# A nanobody against the exodeoxyribonuclease 7 small subunit

A glycine, set among tyrosine, methionine and isoleucine side chains, leaves a small hollow in the helical site studied here. The site belongs to the exodeoxyribonuclease 7 small subunit from an unclassified Planctomycetota bacterium, and the binder was a 126-residue nanobody. Nothing was measured: the structures were predicted, and every statement about binding was inferred from them.

Target sequence: MADNNISSLSFEQAIKKLTDIVGKIENGQISLEQSLAQYEQGMELIKHCRAILQKAEKKIEEISKEKEK

Starting nanobody: QVQLVESGGGLVQAGDSLRLSCAASGRILYNDGVGWFRQALGKEREFVAVINLRGGSTYYTDSVKGRFTISRDNAKNTVYLQMNSLKPEDTAVYYCARAFLYIKLYIGSEDFYDYWGQGTQVTVSS

Co-folded model of the target and the binder:
Amino acid sequence: MADNNISSLSFEQAIKKLTDIVGKIENGQISLEQSLAQYEQGMELIKHCRAILQKAEKKIEEISKEKEK
Amino acid sequence: QVQLVESGGGLVQAGDSLRLSCAASGRILYNDGVGWFRQALGKEREFVAVINLRGGSTYYTDSVKGRFTISRDNAKNTVYLQMNSLKPEDTAVYYCARAFLYIKLYIGSEDFYDYWGQGTQVTVSS
Repeated sequence: MADNNISSLSFEQAIKKLTDIVGKIENGQISLEQSLAQYEQGMELIKHCRAILQKAEKKIEEISKEKEK
Repeated sequence: QVQLVESGGGLVQAGDSLRLSCAASGRILYNDGVGWFRQALGKEREFVAVINLRGGSTYYTDSVKGRFTISRDNAKNTVYLQMNSLKPEDTAVYYCARAFLYIKLYIGSEDFYDYWGQGTQVTVSS
């Protein structure tokens, strides 16, 4: 249920949510169960951000190859 | 694309020192975390140390604190792991790994890192 919207997030939106999650775990008094769930959601946000960056890196590489010719 | 190449592994005796190098090529950003993991025969790969390339903050697993030092040379795009007072328990394949962002909460998880080197063997004899 918590993960169904991650794929639609922009890079900036995902980073903001990740920052909030890290803050809740490090500073908040939430249950162990909630901390584990938030930790896992944070990892999914990290993977999403990584996918966005990898797509951007691939596009930059394509543009660089075109300019070489 | 990021490529990581470890070097400096070898066979040494207990009490000796060894320095591992992780040479990076491609797009390395100043916010990246670069760390070392190790895998002993028959065991899961485990976190050893990490450095935040921007601020130079470091973190170590407890078993290596005081003996290992991670450092960086940004001009050479290289991260080092200085290993002193080596023990037979330190015997493992050592891997360099990079994460696109440094987050202390996640630095111990393999899934946090998106690029890995090939590994270099360190063997510490009694």

Residues are numbered sequentially along each chain, without an antibody numbering scheme. At each step a script mutated the best nanobody so far, called the current lead.

The starting design bound through CDR3 in the model. Its Ile103 and Leu105 covered the patch around target Val22, while its Tyr106 lay over target Gly42. Binder Phe100 and Phe112 met target Ile46, and binder Asp111 and Asp114 reached target Arg50.

## 1. S109Y/Y115N

With S109Y/Y115N, predicted affinity for the target worsened sharply, and no reliable pose emerged. In CDR3, Ser109 had only grazed target Tyr39 and Met43, and Tyr115 had grazed target Gln54 and Glu57. Such faint contacts did not explain the loss, though a bulky new ring or a missing one could have disturbed the loop. Both mutations were dropped.

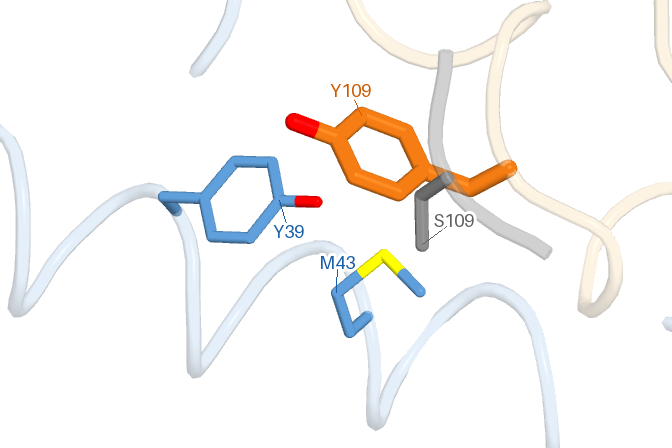
S109Y near target Tyr39 and Met43, with the old side chain in gray, the new one in orange and target residues in blue. Only one of the repeated predictions is pictured each time, with dashes for its possible hydrogen bonds; the text follows the consensus of the predictions, so the two can differ.

## 2. I103Y/Y106W

What I103Y/Y106W did, basically, was leave predicted binding as it was. Tyr103 kept the isoleucine's contacts with target Leu18 and Val22 and added Ile46. Trp106 preserved the tyrosine's packing and its hydrogen bond to the backbone of target Tyr39, and also reached Val22. Nearby, binder Phe100 slipped off target Cys49 and Leu53. This hydrophobic surface apparently had room for larger rings, but with no net gain the current lead stayed.

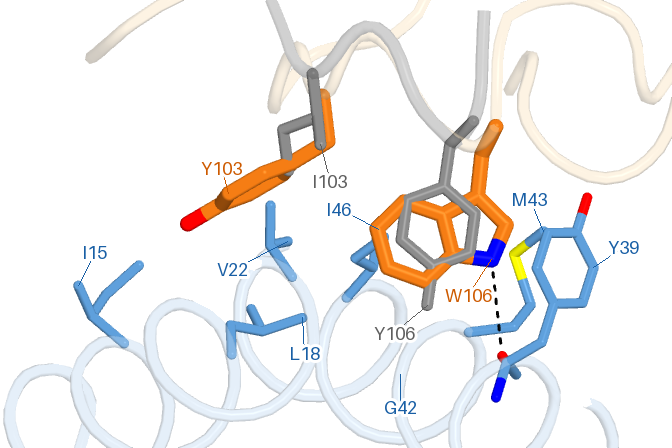
I103Y and Y106W with target Leu18, Val22, Tyr39, Gly42, Met43 and Ile46.

## 3. Y113V

Against the current lead, Y113V ranked far lower for predicted binding and was discarded. Tyr113 had hardly met target Arg50, yet the valine variant had no dependable pose. Direct contact could not account for this, so the ring may instead have supported the shape of CDR3.

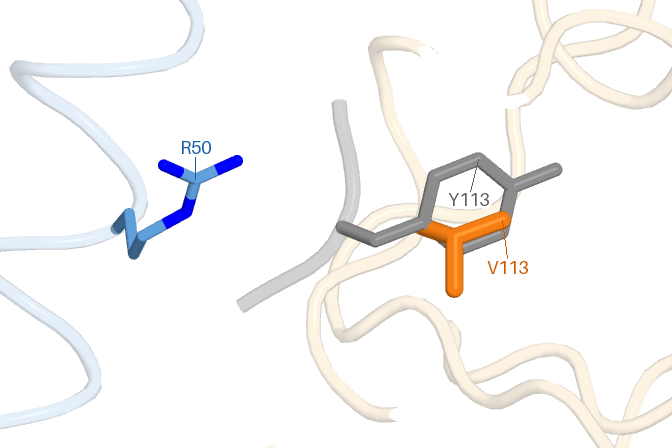
Y113V beside target Arg50.

## 4. R98L/L101P

The prediction for R98L/L101P put binding steeply down. Binder Arg98 had brushed target Glu57, and binder Leu101 had brushed target Ile15. Neither replacement held a steady contact, and binder Phe100 and Asp111 both lost their hold on target Arg50. Proline's backbone constraint or the missing charge might have reshaped CDR3, but the two were not separated. The pair was set aside.

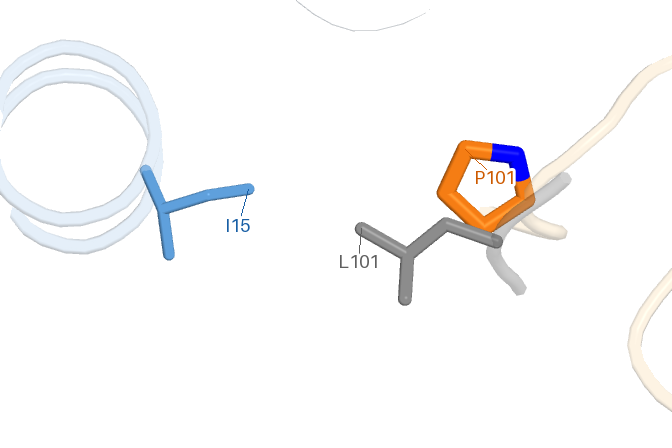
L101P near target Ile15.

## 5. R27Y/D111E

R27Y/D111E improved predicted affinity and became the current lead. In CDR1, Tyr27 rested on target Ile60, which the arginine had only skimmed, and neighbouring Leu29 settled onto target Leu53 and Glu57. In CDR3, Glu111 kept the aspartate's contacts with target Met43 and Arg50, while its longer side chain formed a salt bridge with target Lys47. Either change could have helped, despite the loss of packing between binder Phe100 and target Arg50 and between binder Leu105 and target Val22.

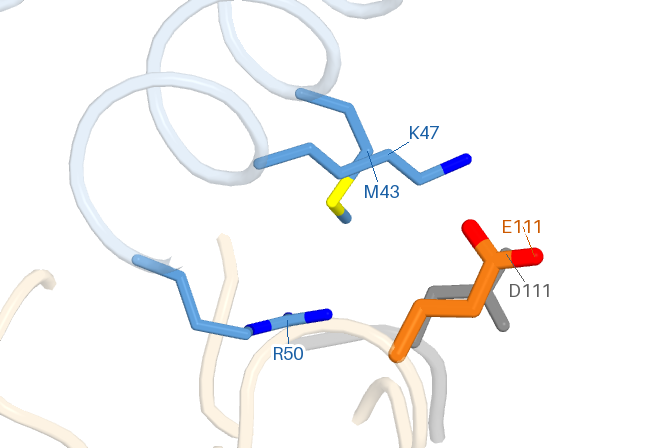
D111E with target Met43, Lys47 and Arg50.

## 6. F112L

F112L left modelled binding essentially where it had been and was not kept. Leucine leaned on target Ile46 as phenylalanine had, suggesting that this contact did not require a ring. Shifts elsewhere seemed to balance: binder Arg98 gained a salt bridge with target Glu57, for example, while binder Phe100 left target Phe11.

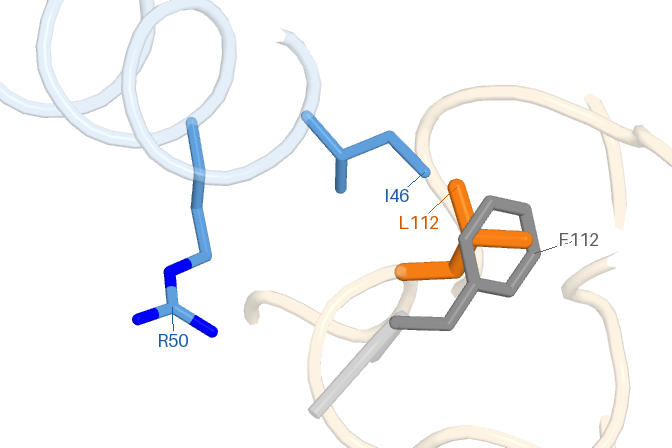
F112L beside target Ile46 and Arg50.

## 7. L29K/Y113W

Benchmarked against the current lead, L29K/Y113W ranked higher for predicted binding and replaced it. Binder Leu29 had covered target Leu53, Ala56 and Glu57, with a backbone hydrogen bond to the last, whereas Lys29 only brushed Glu57. Trp113 stayed as marginal to target Arg50 as the tyrosine had been. Binder Ile103 picked up target Ile46, but the contacts gave no clear reason for the gain. Better loop support from tryptophan was one possibility.

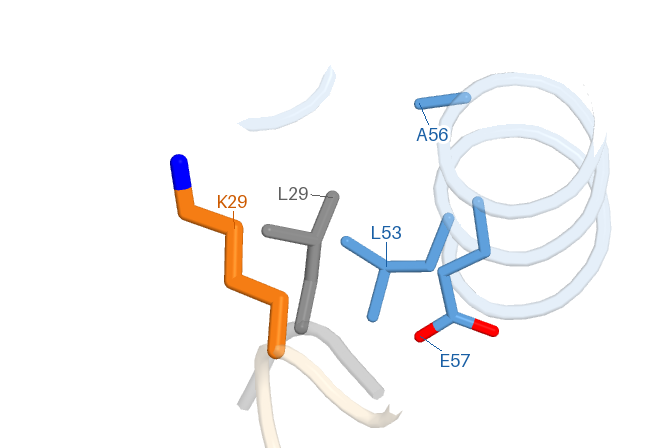
L29K with target Leu53, Ala56 and Glu57.

## 8. F100V/E111W

The call for F100V/E111W was a large drop in predicted binding, with no trustworthy pose. Binder Phe100 had filled a hydrophobic patch of target Phe11, Ile46, Cys49 and Leu53, and binder Glu111 had paired with target Lys47. Valine was probably too short for the patch, and tryptophan replaced a charge with bulk. Either might have been responsible, and neither was retained.

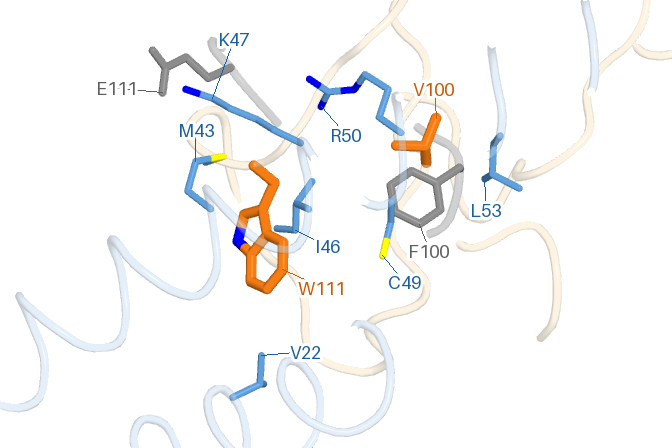
F100V and E111W laid onto the earlier design's pose, with target Met43, Ile46, Lys47, Cys49, Arg50 and Leu53.

## 9. F112D

With F112D, predicted affinity worsened greatly, and the current lead stood. Binder Phe112 had packed against target Ile46 while its backbone hydrogen-bonded to target Arg50. The aspartate variant could not be placed with confidence. Since leucine had been tolerated, the likely problem was a short, charged side chain where a hydrophobic one was needed, even with an arginine close by.

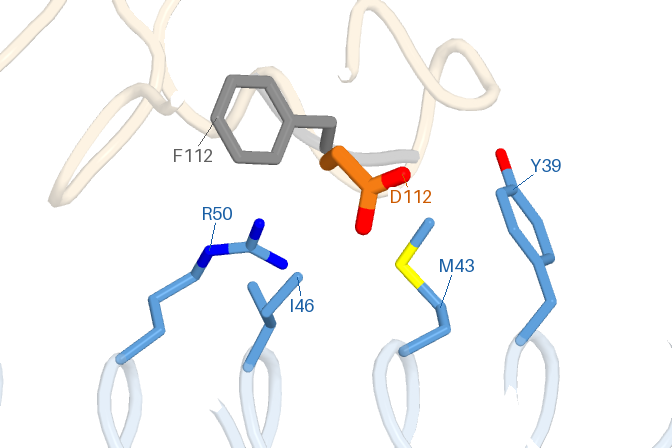
F112D laid onto the earlier design's pose, near target Tyr39, Met43, Ile46 and Arg50.

## 10. F100S/Y106N

What F100S/Y106N did was cut predicted binding severely, leaving no convincing pose. Binder Phe100 had occupied the patch by target Phe11. Binder Tyr106 had spanned target Tyr39, Gly42, Met43 and Ile46, hydrogen-bonding to the backbone at Tyr39 and Met43. Small polar residues presumably covered neither surface, although the share of each mutation was unknown. Both were rejected.

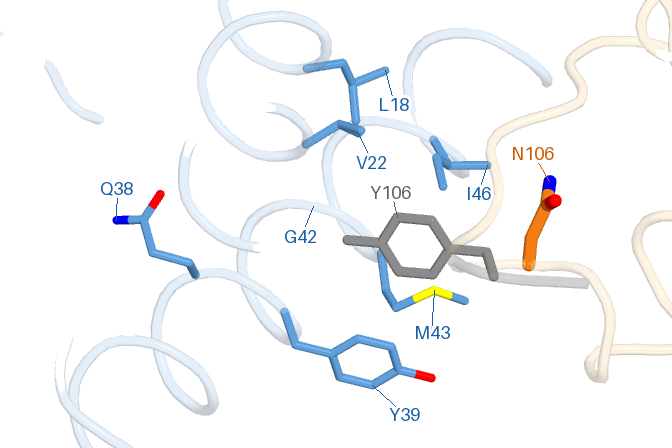
Y106N among target Tyr39, Gly42, Met43 and Ile46.

## 11. K29Y/Y30W

K29Y/Y30W ranked about level with the current lead for predicted binding and was not adopted. In CDR1, Tyr29 only skimmed target Glu57 and Ile60, little more than the lysine had done. Trp30 kept the tyrosine's contact with target Leu53 but lost Phe11. The extra aromatic bulk added no firm packing.

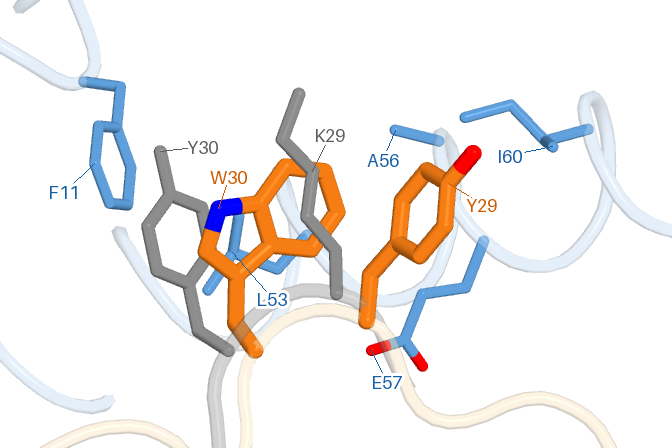
K29Y and Y30W with target Phe11, Leu53, Ala56, Glu57 and Ile60.

## 12. F100L

For F100L, computed binding was down, and the phenylalanine stayed. Leu100 abandoned the patch of target Phe11, Ile46, Cys49 and Leu53 and lay against Gln54 instead. Binder Leu101 moved onto target Ile15 and Cys49, while binder Tyr115 lost its hydrogen bond to target Glu57. This single mutation suggested that hydrophobicity alone was not enough, and that the patch suited a broad, flat ring.

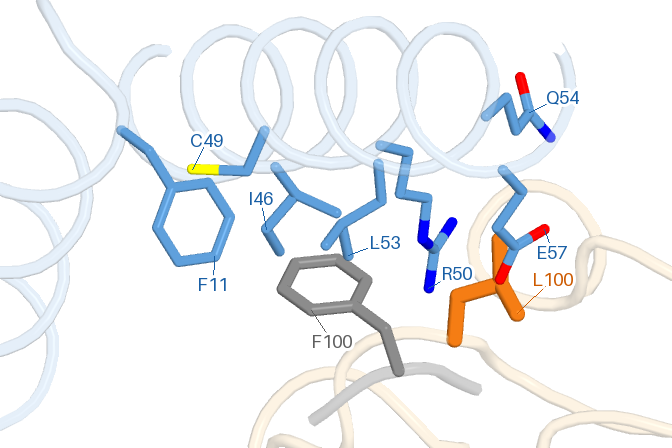
F100L with target Phe11, Ile46, Cys49, Leu53 and Gln54.

## 13. Y106N/D114G

Y106N/D114G left predicted affinity much worse and the pose unresolved, so it was dropped. The pair removed the binder's ring over target Gly42 and the salt bridge from binder Asp114 to target Arg50. Glycine could also have loosened the loop. Asn106 had now appeared in two badly ranked variants, which cast suspicion on it, although it was never tested alone.

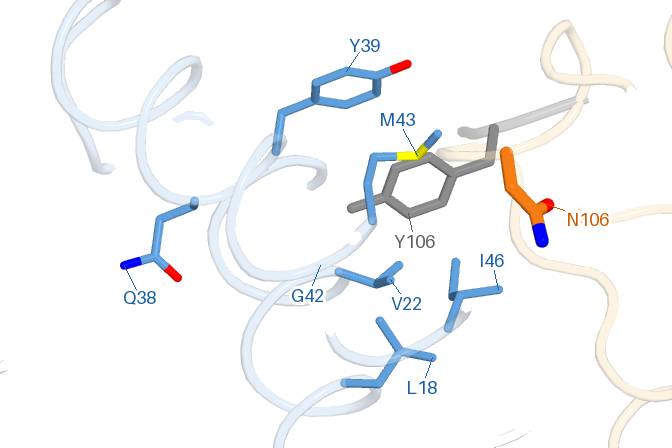
Y106N near target Tyr39, Gly42, Met43 and Ile46.

## 14. K29I

What K29I did was boost predicted binding, making it the current lead. Where binder Lys29 had hardly engaged, Ile29 nestled against target Leu53, Ala56, Glu57 and Ile60 and restored the backbone hydrogen bond to Glu57. Leucine had made similar contacts, while lysine and tyrosine had not. This stretch of helix therefore seemed to suit a branched aliphatic side chain.

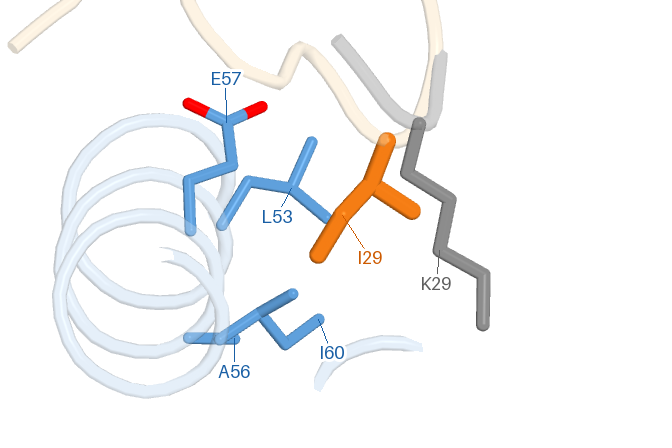
K29I against target Leu53, Ala56, Glu57 and Ile60.

## 15. Y27W/W113Y

Compared with the current lead, Y27W/W113Y ranked lower for predicted binding and was not kept. Binder Tyr27 had lain on target Glu57 and Ile60, whereas Trp27 shifted to Ile60 and Glu61. Binder position 113 remained marginal to target Arg50, and binder Glu111 lost its packing on target Lys47. The result fitted a preference for tryptophan at 113, but the displaced CDR1 ring could equally have explained it.

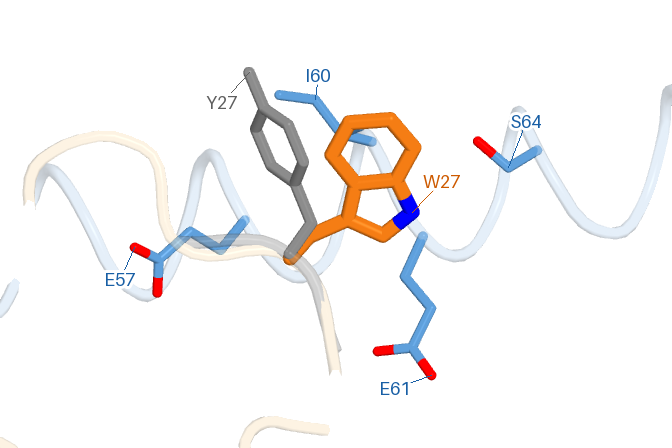
Y27W with target Glu57, Ile60, Glu61 and Ser64.

## 16. L101I/E111D

The call for L101I/E111D was that predicted binding stayed about flat, and the current lead remained. Ile101, like the leucine, only grazed target Ile15 and Leu18. Asp111 kept its contacts with target Met43 and Arg50 but lost the salt bridge to Lys47, and binder Ile29 came off target Ile60. The salt bridge thus appeared dispensable in this setting.

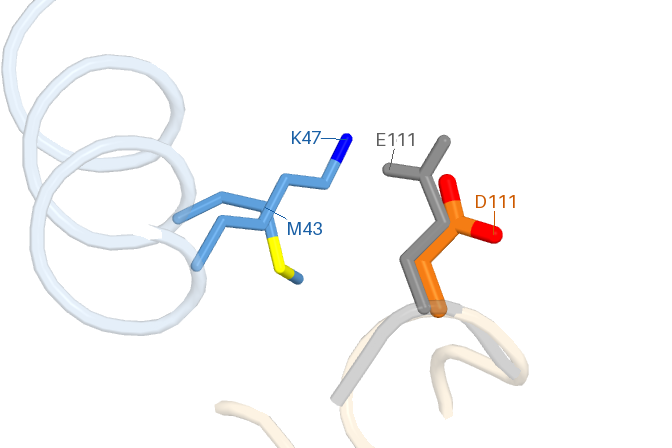
E111D beside target Met43 and Lys47.

## The final design

The best design came from step 14 and differed from the start by R27Y/L29I/D111E/Y113W. Its predicted binding was far better than the starting nanobody's, and its interface was modelled with confidence.

Final nanobody: QVQLVESGGGLVQAGDSLRLSCAASGYIIYNDGVGWFRQALGKEREFVAVINLRGGSTYYTDSVKGRFTISRDNAKNTVYLQMNSLKPEDTAVYYCARAFLYIKLYIGSEEFWDYWGQGTQVTVSS

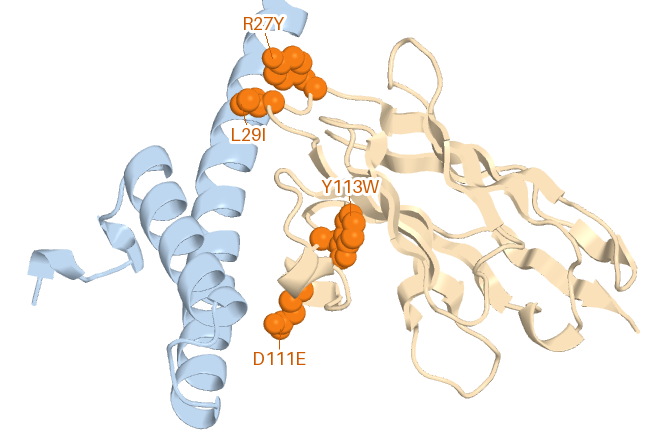
The final complex, with the target in pale blue, the binder in pale orange and the side chains that differ from the start as orange spheres.

## What the predictions favored

The predictions favored a hydrophobic CDR3 spread along the helices. That meant phenylalanine at binder position 100 against target Phe11, Cys49 and Leu53, a large aromatic at 106 over target Gly42, and phenylalanine or leucine at 112 on target Ile46. Binder Ile103 and Leu105 covered the surface from target Leu18 to Tyr39. Acidic residues at binder 111 and 114 complemented the basic edge at target Lys47 and Arg50, with either glutamate or aspartate serving at 111.

CDR1 extended the interface along target Leu53 to Ile60. Isoleucine was favored there at binder position 29, flanked by tyrosines at 27 and 30.

The changes to avoid were a smaller side chain at binder position 100, aspartate at 112 and valine at 113, where an aromatic seemed necessary despite little target contact. Asparagine at 106 and proline at 101 were also suspect, though both were seen only in paired mutations.